Mutating a minibinder against a bacterial BadM/Rrf2 family transcriptional regulator

Target sequence: MQLTRHTDYALRVLLFVAVQPEGGRTTVSEISERFEVPRNHMVKIVHRLGRLGYLTNRRGKGGGIWLAVAPEEINLGEVVRNMEPTLDVIDCTRPWCPVAPACRLKPLLDEARDAFLAVLDRYTLADIVRNEARLRTLLQIEPHPPDAG

Starting binder: SSLARLVRRFLEVMREFQRKRGGSERFDEFYEAILRLFRRFEESGGEDDELADQILDVMEEFLDEYADNEDEEMDELIVLYYMMIEEFNERHQ

Co-folded model of the target and the binder:
Amino acid sequence: MQLTRHTDYALRVLLFVAVQPEGGRTTVSEISERFEVPRNHMVKIVHRLGRLGYLTNRRGKGGGIWLAVAPEEINLGEVVRNMEPTLDVIDCTRPWCPVAPACRLKPLLDEARDAFLAVLDRYTLADIVRNEARLRTLLQIEPHPPDAG
Amino acid sequence: SSLARLVRRFLEVMREFQRKRGGSERFDEFYEAILRLFRRFEESGGEDDELADQILDVMEEFLDEYADNEDEEMDELIVLYYMMIEEFNERHQ
Repeated sequence: MQLTRHTDYALRVLLFVAVQPEGGRTTVSEISERFEVPRNHMVKIVHRLGRLGYLTNRRGKGGGIWLAVAPEEINLGEVVRNMEPTLDVIDCTRPWCPVAPACRLKPLLDEARDAFLAVLDRYTLADIVRNEARLRTLLQIEPHPPDAG
Repeated sequence: SSLARLVRRFLEVMREFQRKRGGSERFDEFYEAILRLFRRFEESGGEDDELADQILDVMEEFLDEYADNEDEEMDELIVLYYMMIEEFNERHQ
């Protein structure tokens, strides 16, 4: 099972924003460059994360993309549920499966999916960015100039 | 100015969206509000940052209300909005 590209990039965006100095202030252009994702794709992901209440886009002095809530408030299982178009492992209706009324496989796949989400439900964004100094180095994040503008 | 050009493009794409999906009174309210602010913004030579901020406020509200529409015009409107935000922020650094 693999998360969709949208969910994968959303988790990367949240991680990148969370490890910024003082918990934010980046741009779509910077995130797009750092992860090598086309800007138009990144804009849609950032916009959706904003609608979900995970990011805010401030204007003017100190403007840019920030976390809207603390990393401890961002549950990883919740992010996956919000970003995935479906949590179904298989589609028994397209085409219709003749054994669906008695299928023993579908319940097992649902259990496996539930176990995957149950692990993520125990962790927040804060848990995966505990090593923020190392993450900043790998992501080539530098301190903001004290008075850039 | 580059902000003025982006706002003009945003209004054009809104019309393309409306043409495909049909109009509504609510949609027309957003369009007219943005257009009215844009005319004043152009009269200022594209330099009135308070008007630019008001335009962006109305655009944000529009996008929040119409965001569930999956089409090329809505995608372009979202991209234009973020381009305008980055341009606006650069003017205020």

Every structure and binding outcome here is a computed prediction, and nothing was measured.

Q: Is the binder predicted to bind worse after Y82S than the incumbent, the best design so far, which for now is the starting one?

A: Yes, it is predicted to bind worse. The binder's Tyr82, on helix 4, lies against the target's Val28, Val43, Val46 and His47, while serine reaches only Val43. A small polar side chain probably leaves this largely hydrophobic patch unfilled. Tyr82 stays.

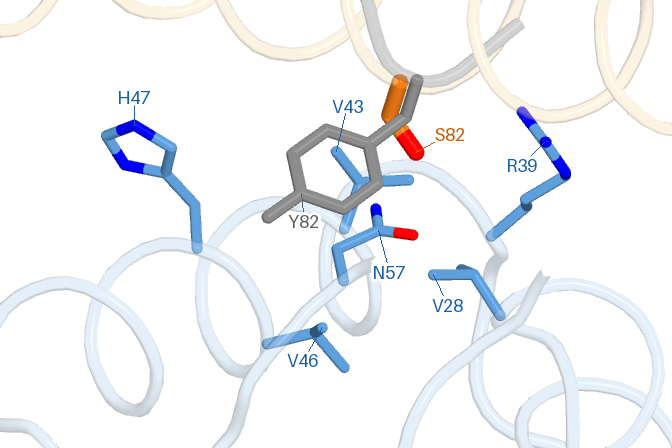
Y82S, with the old side chain gray, the new one orange and target residues, including Val28, Val43, Val46 and His47, blue. Dashes in these pictures mark polar contacts in a single prediction; the text counts only contacts that most of the models share.

Q: Does H92Q impair predicted binding to the target?

A: No, it improves predicted binding. At the end of binder helix 4, histidine and glutamine both rest against Gly60 in a target loop. The flexible amide may suit that loop better than a ring, but the contacts do not explain the gain. This mutant becomes the incumbent.

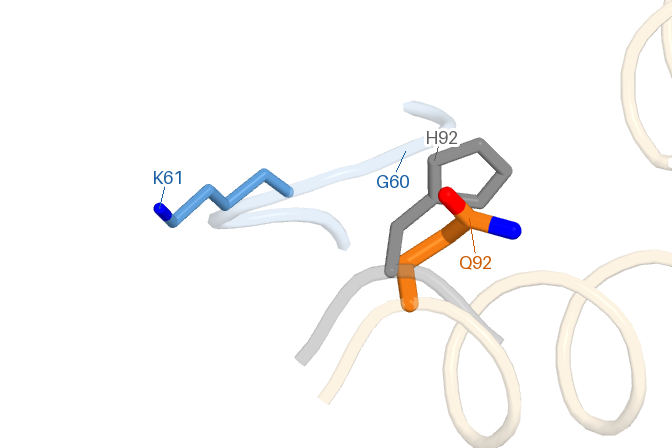
H92Q beside target Gly60 and Lys61.

Q: Say we engineer D57W/Y82R into the binder. Gain, loss, or no real change in predicted binding?

A: A large predicted loss, with no reliable bound structure to inspect. In the incumbent, Asp57 on helix 3 forms a salt bridge with target Arg59, and Tyr82 touches target Val28, Val43 and His47, also hydrogen bonding to the histidine. Tryptophan cannot make that salt bridge, and arginine would bring charge among the valines. Either could be responsible, and neither is kept.

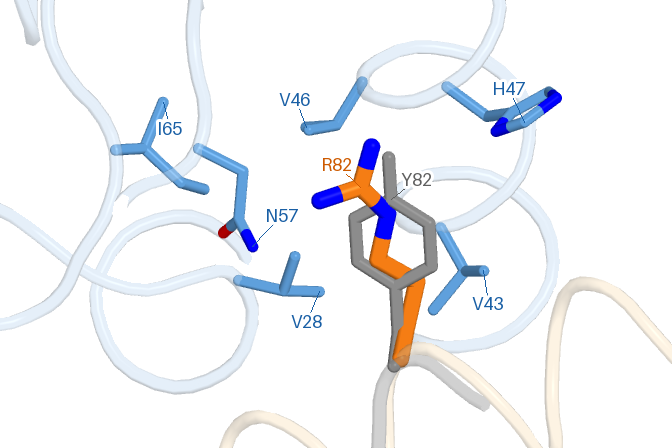
Y82R, one of the two mutations, amid target Val28, Val43, Val46 and His47.

Q: Is the I78M/Y82F mutant expected to be a worse binder than the incumbent?

A: No, it is expected to bind better. On helix 4, Ile78 touches only target His47, whereas the longer methionine also reaches Val43. Phe82 gives up the tyrosine's hydrogen bond to His47 but contacts Val46 along with Val28, Val43 and His47. Elsewhere, binder Asp64 now hydrogen bonds to His47, binder Val79 meets target Arg39, and a backbone hydrogen bond links binder Asp53 to target Arg59.

Fuller nonpolar coverage of the valines is a plausible reason, though the credit cannot be divided between the mutations. Both enter the incumbent.

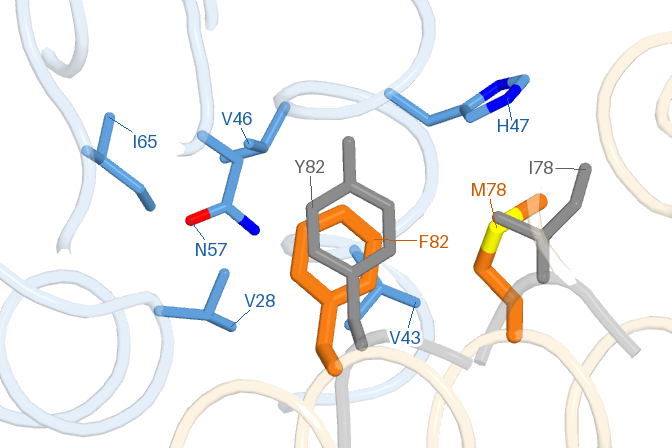
I78M/Y82F with target Val28, Val43, Val46 and His47.

Q: Does N89L weaken modelled binding?

A: Yes, modelled binding is weaker. Asn89, late in binder helix 4, hydrogen bonds to the backbone of target Arg58 and Gly60 and touches Gly63. Leucine is similar in size and keeps the Gly63 contact, but it has no amide to make those bonds, which probably explains the loss. Binder Asp53 also loses its backbone hydrogen bond with Arg59, and a new salt bridge from binder Glu86 to target Arg39 does not make up the difference. Asn89 stays.

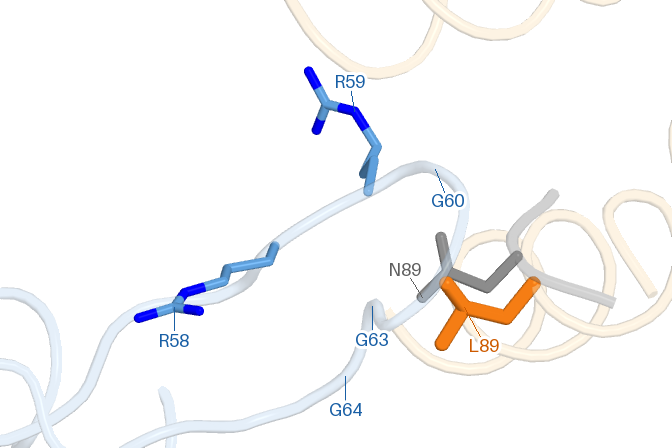
N89L beside target Arg58, Arg59, Gly60 and Gly63.

Q: Suppose the binder carries L56E/M78Y. Is the prediction a gain, a loss, or no real change?

A: A large loss, and the modelled complex is too uncertain to give new contacts. In the incumbent, Leu56 on helix 3 leans on target Arg59, and Met78 lies against target Val43 and His47. Glutamate might seem a natural partner for arginine, but it removes a nonpolar surface and adds charge beside the binder's Asp53, Asp57 and Glu60. A rigid tyrosine may also fit poorly where methionine can bend. These remain guesses, and both mutations are dropped.

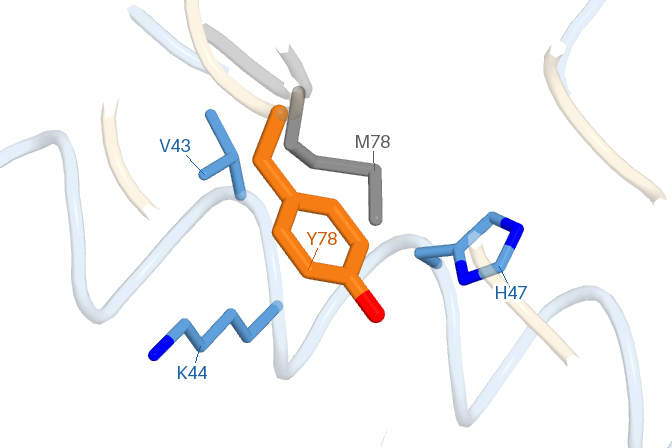
M78Y, one of the two mutations, near target Val43, Lys44 and His47.

Q: Does I85V make a worse predicted binder than the incumbent?

A: No, it is predicted to bind about the same. Valine is one carbon smaller than isoleucine and still touches target Arg59 from helix 4. Binder Tyr81 gains a hydrogen bond to Arg59 and binder Met78 reaches target Lys44, while the Asp53 backbone hydrogen bond disappears. Either branched side chain seems adequate, and the incumbent keeps Ile85.

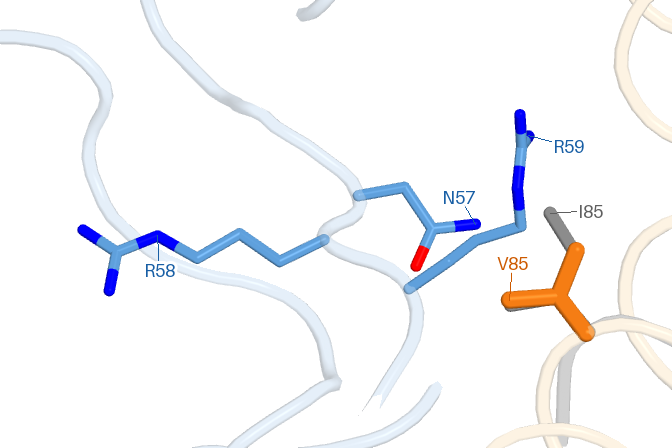
I85V next to target Asn57, Arg58 and Arg59.

Q: Is computed binding impaired by G23A?

A: No, computed binding is left intact. Position 23 lies in a binder loop and makes no lasting contact with the target as glycine or alanine. The loop apparently tolerates the added methyl group, but the mutation is not carried forward.

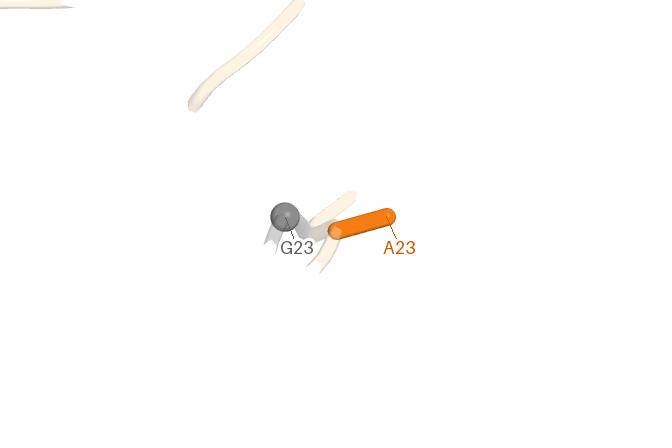
G23A, with no target residue near enough to draw.

Q: Say we introduce E25R/M83L. Should we expect a gain, a loss, or no real change?

A: No real change in predicted binding. The charge reversal at position 25, on binder helix 2, involves no steady target contact before or after. On helix 4, Met83 only grazes target Arg39, and leucine settles against it more fully. That closer contact brings no evident benefit, and the incumbent stands.

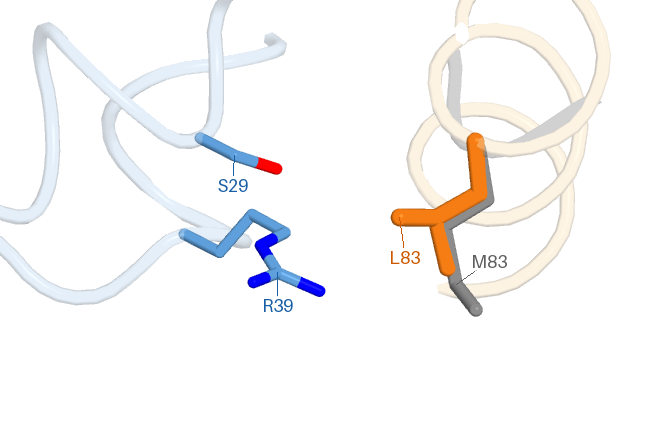
M83L, one of the two mutations, near target Ser29 and Arg39.

Q: Is the binder modelled to bind worse with A67G than the incumbent does?

A: No, it is modelled to bind about as well. Ala67, on binder helix 3, just brushes target His47 and Arg51, and glycine has no steady contact. Binder Asp64 gains a backbone hydrogen bond with Arg51, and Asn89 meets Arg59. Meanwhile binder Asp53 loses its backbone bond, and Asp75 no longer presses against target Lys44. The alanine's methyl group seems to contribute little, and the incumbent is unchanged.

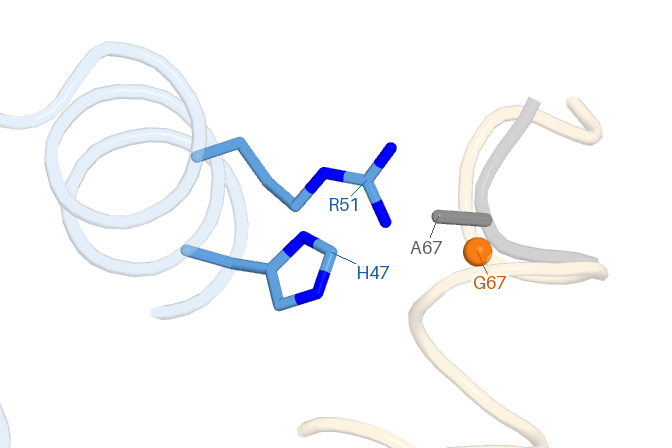
A67G near target His47 and Arg51.

Q: Does M78T/E86F impair predicted binding?

A: Yes, predicted binding is severely impaired, and no trustworthy bound arrangement emerges. The incumbent's Glu86, on helix 4, touches target Thr27 and hydrogen bonds to the backbone of Val28 and Ser29 and to the Ser29 side chain. A carboxylate suits such exposed groups at the start of a target helix, and phenylalanine cannot replace those bonds. Threonine is also probably too short to span Val43 and His47 as Met78 does. The two effects cannot be separated, and both mutations are discarded.

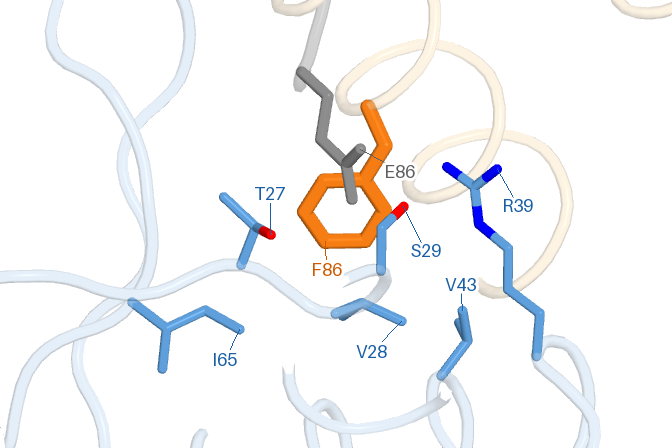
E86F, one of the two mutations, near target Thr27, Val28, Ser29 and Arg39.

Q: What if we combine M83L/I85V: a predicted gain, a loss, or no real change?

A: No real change is predicted. Leu83 again rests on target Arg39, and Val85 keeps its contact with target Arg59. The shifts at binder Met78, Tyr81 and Asp53 repeat those of I85V alone, and Asn89 also meets Arg59. These conservative swaps appear to preserve the fit without improving it, so neither is adopted.

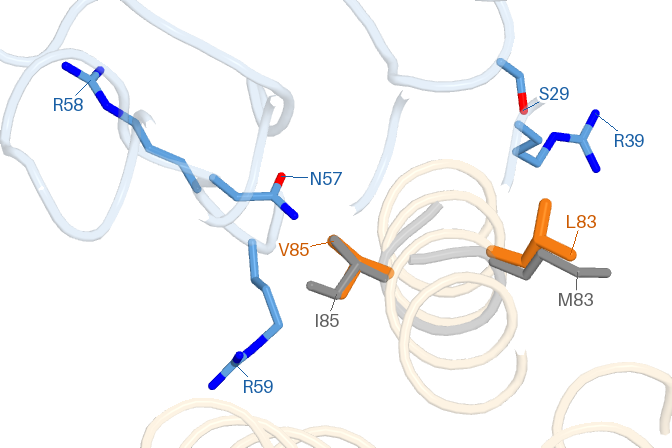
M83L/I85V with target Ser29, Arg39, Asn57, Arg58 and Arg59.

Q: Is E43A/I85V predicted to bind worse than the incumbent?

A: No, the prediction is about the same. Binder position 43, on helix 2, has no stable target contact as glutamate or alanine, which may be why its charge is dispensable. Val85 still touches target Arg59, which gains the Tyr81 hydrogen bond and the Asn89 contact but loses the backbone bond with Asp53. The incumbent remains.

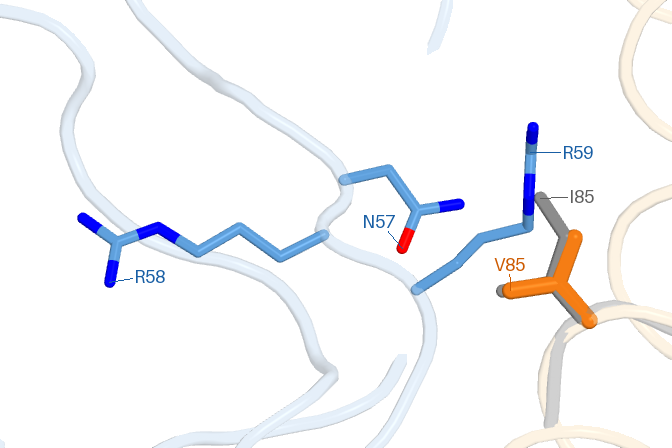
I85V, one of the two mutations, beside target Asn57, Arg58 and Arg59.

Q: Does M83L on its own harm expected binding?

A: No, expected binding is essentially unchanged. Leucine again turns a glancing contact with target Arg39 into a fuller one, and binder Asn89 touches target Arg59. With no companion mutation to mask an effect, the two hydrophobic side chains look interchangeable here. Met83 stays.

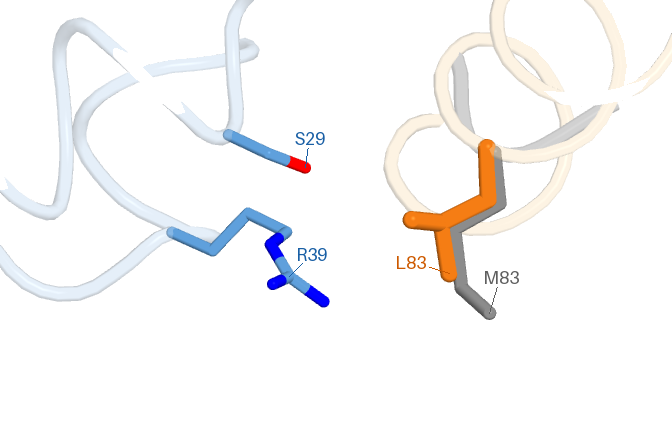
M83L beside target Ser29 and Arg39.

Q: Say we build Y66F/I85V into the binder. Gain, loss, or no real change in the prediction?

A: No real change. Binder position 66, on helix 3, makes no steady target contact with or without its hydroxyl. Val85 stays against target Arg59, with the same shifts at Met78, Tyr81 and Asp53 as for I85V alone, and binder Asp64 adds a backbone hydrogen bond with target Arg51. These rearrangements seem minor, and neither mutation is kept.

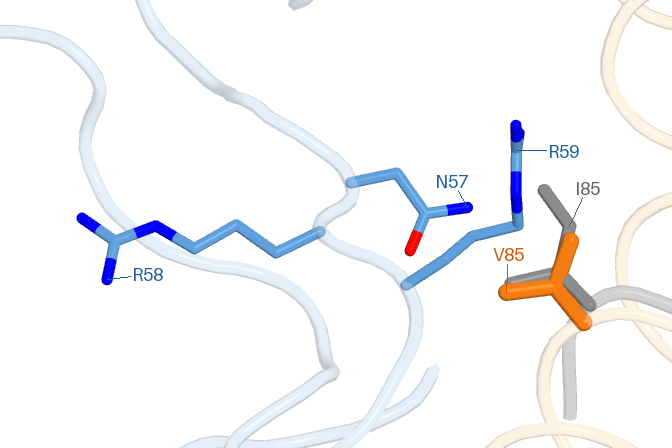
I85V from the Y66F/I85V mutant, with target Asn57, Arg58 and Arg59.

Q: Is the binder predicted to be worse after L6M/V7T than the incumbent is?

A: No, it is predicted to bind better. Both positions are on binder helix 1, and neither holds a contact with the target before or after. On helix 4, however, Met78 now reaches target Lys44, and Met83 lies against target Val28 and Arg39. Helix 1 may influence how helix 4 sits, but similar Lys44 and Arg39 contacts appeared in neutral mutants, so the cause is uncertain and neither mutation can be singled out. Both are carried forward.

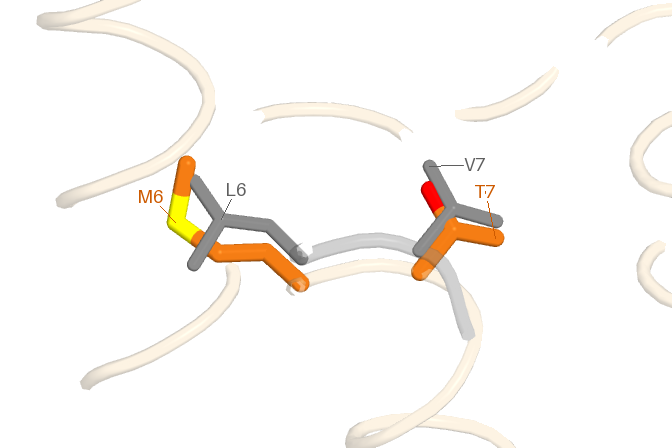
L6M/V7T, with no target residue close enough to show.

The best design overall carries L6M/V7T/I78M/Y82F/H92Q. It is predicted to bind far better than the starting binder, with a confidently modelled interface.

Final binder: SSLARMTRRFLEVMREFQRKRGGSERFDEFYEAILRLFRRFEESGGEDDELADQILDVMEEFLDEYADNEDEEMDELMVLYFMMIEEFNERQQ

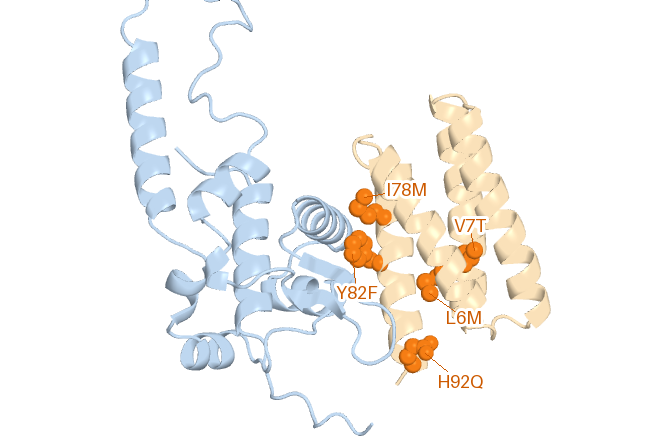
The final complex, with the target pale blue, the binder pale orange and the side chains that differ from the start as orange spheres.

For this target, the predictions favor a hydrophobic center on binder helix 4, flanked by polar contacts. Position 82 calls for an aromatic ring over target Val28, Val43, Val46 and His47, best seen as phenylalanine paired with a flexible methionine at 78. Further along, they favor keeping Glu86 to hydrogen bond with target Val28 and Ser29, an asparagine amide at 89 for the backbone of Arg58 and Gly60, and glutamine over histidine at 92.

The favored design also surrounds target Arg59 with the binder's acidic Asp53, Asp57 and Glu60 and nonpolar Leu56, Ile85 and Phe88. Binder Asp64, Asp68 and Asp75 pair with target His47, Arg51 and Lys44, respectively, though these three positions were never varied. Leucine at 83, valine at 85 and glycine at 67 are tolerated without predicted benefit, while Met6 and Thr7 together help from outside the interface.

The predictions argue against a small polar residue at 82 and against trading the amide at 89 for a nonpolar side chain. They most strongly disfavor D57W/Y82R, L56E/M78Y and M78T/E86F, each of which alters the hydrophobic center and a flanking contact at once.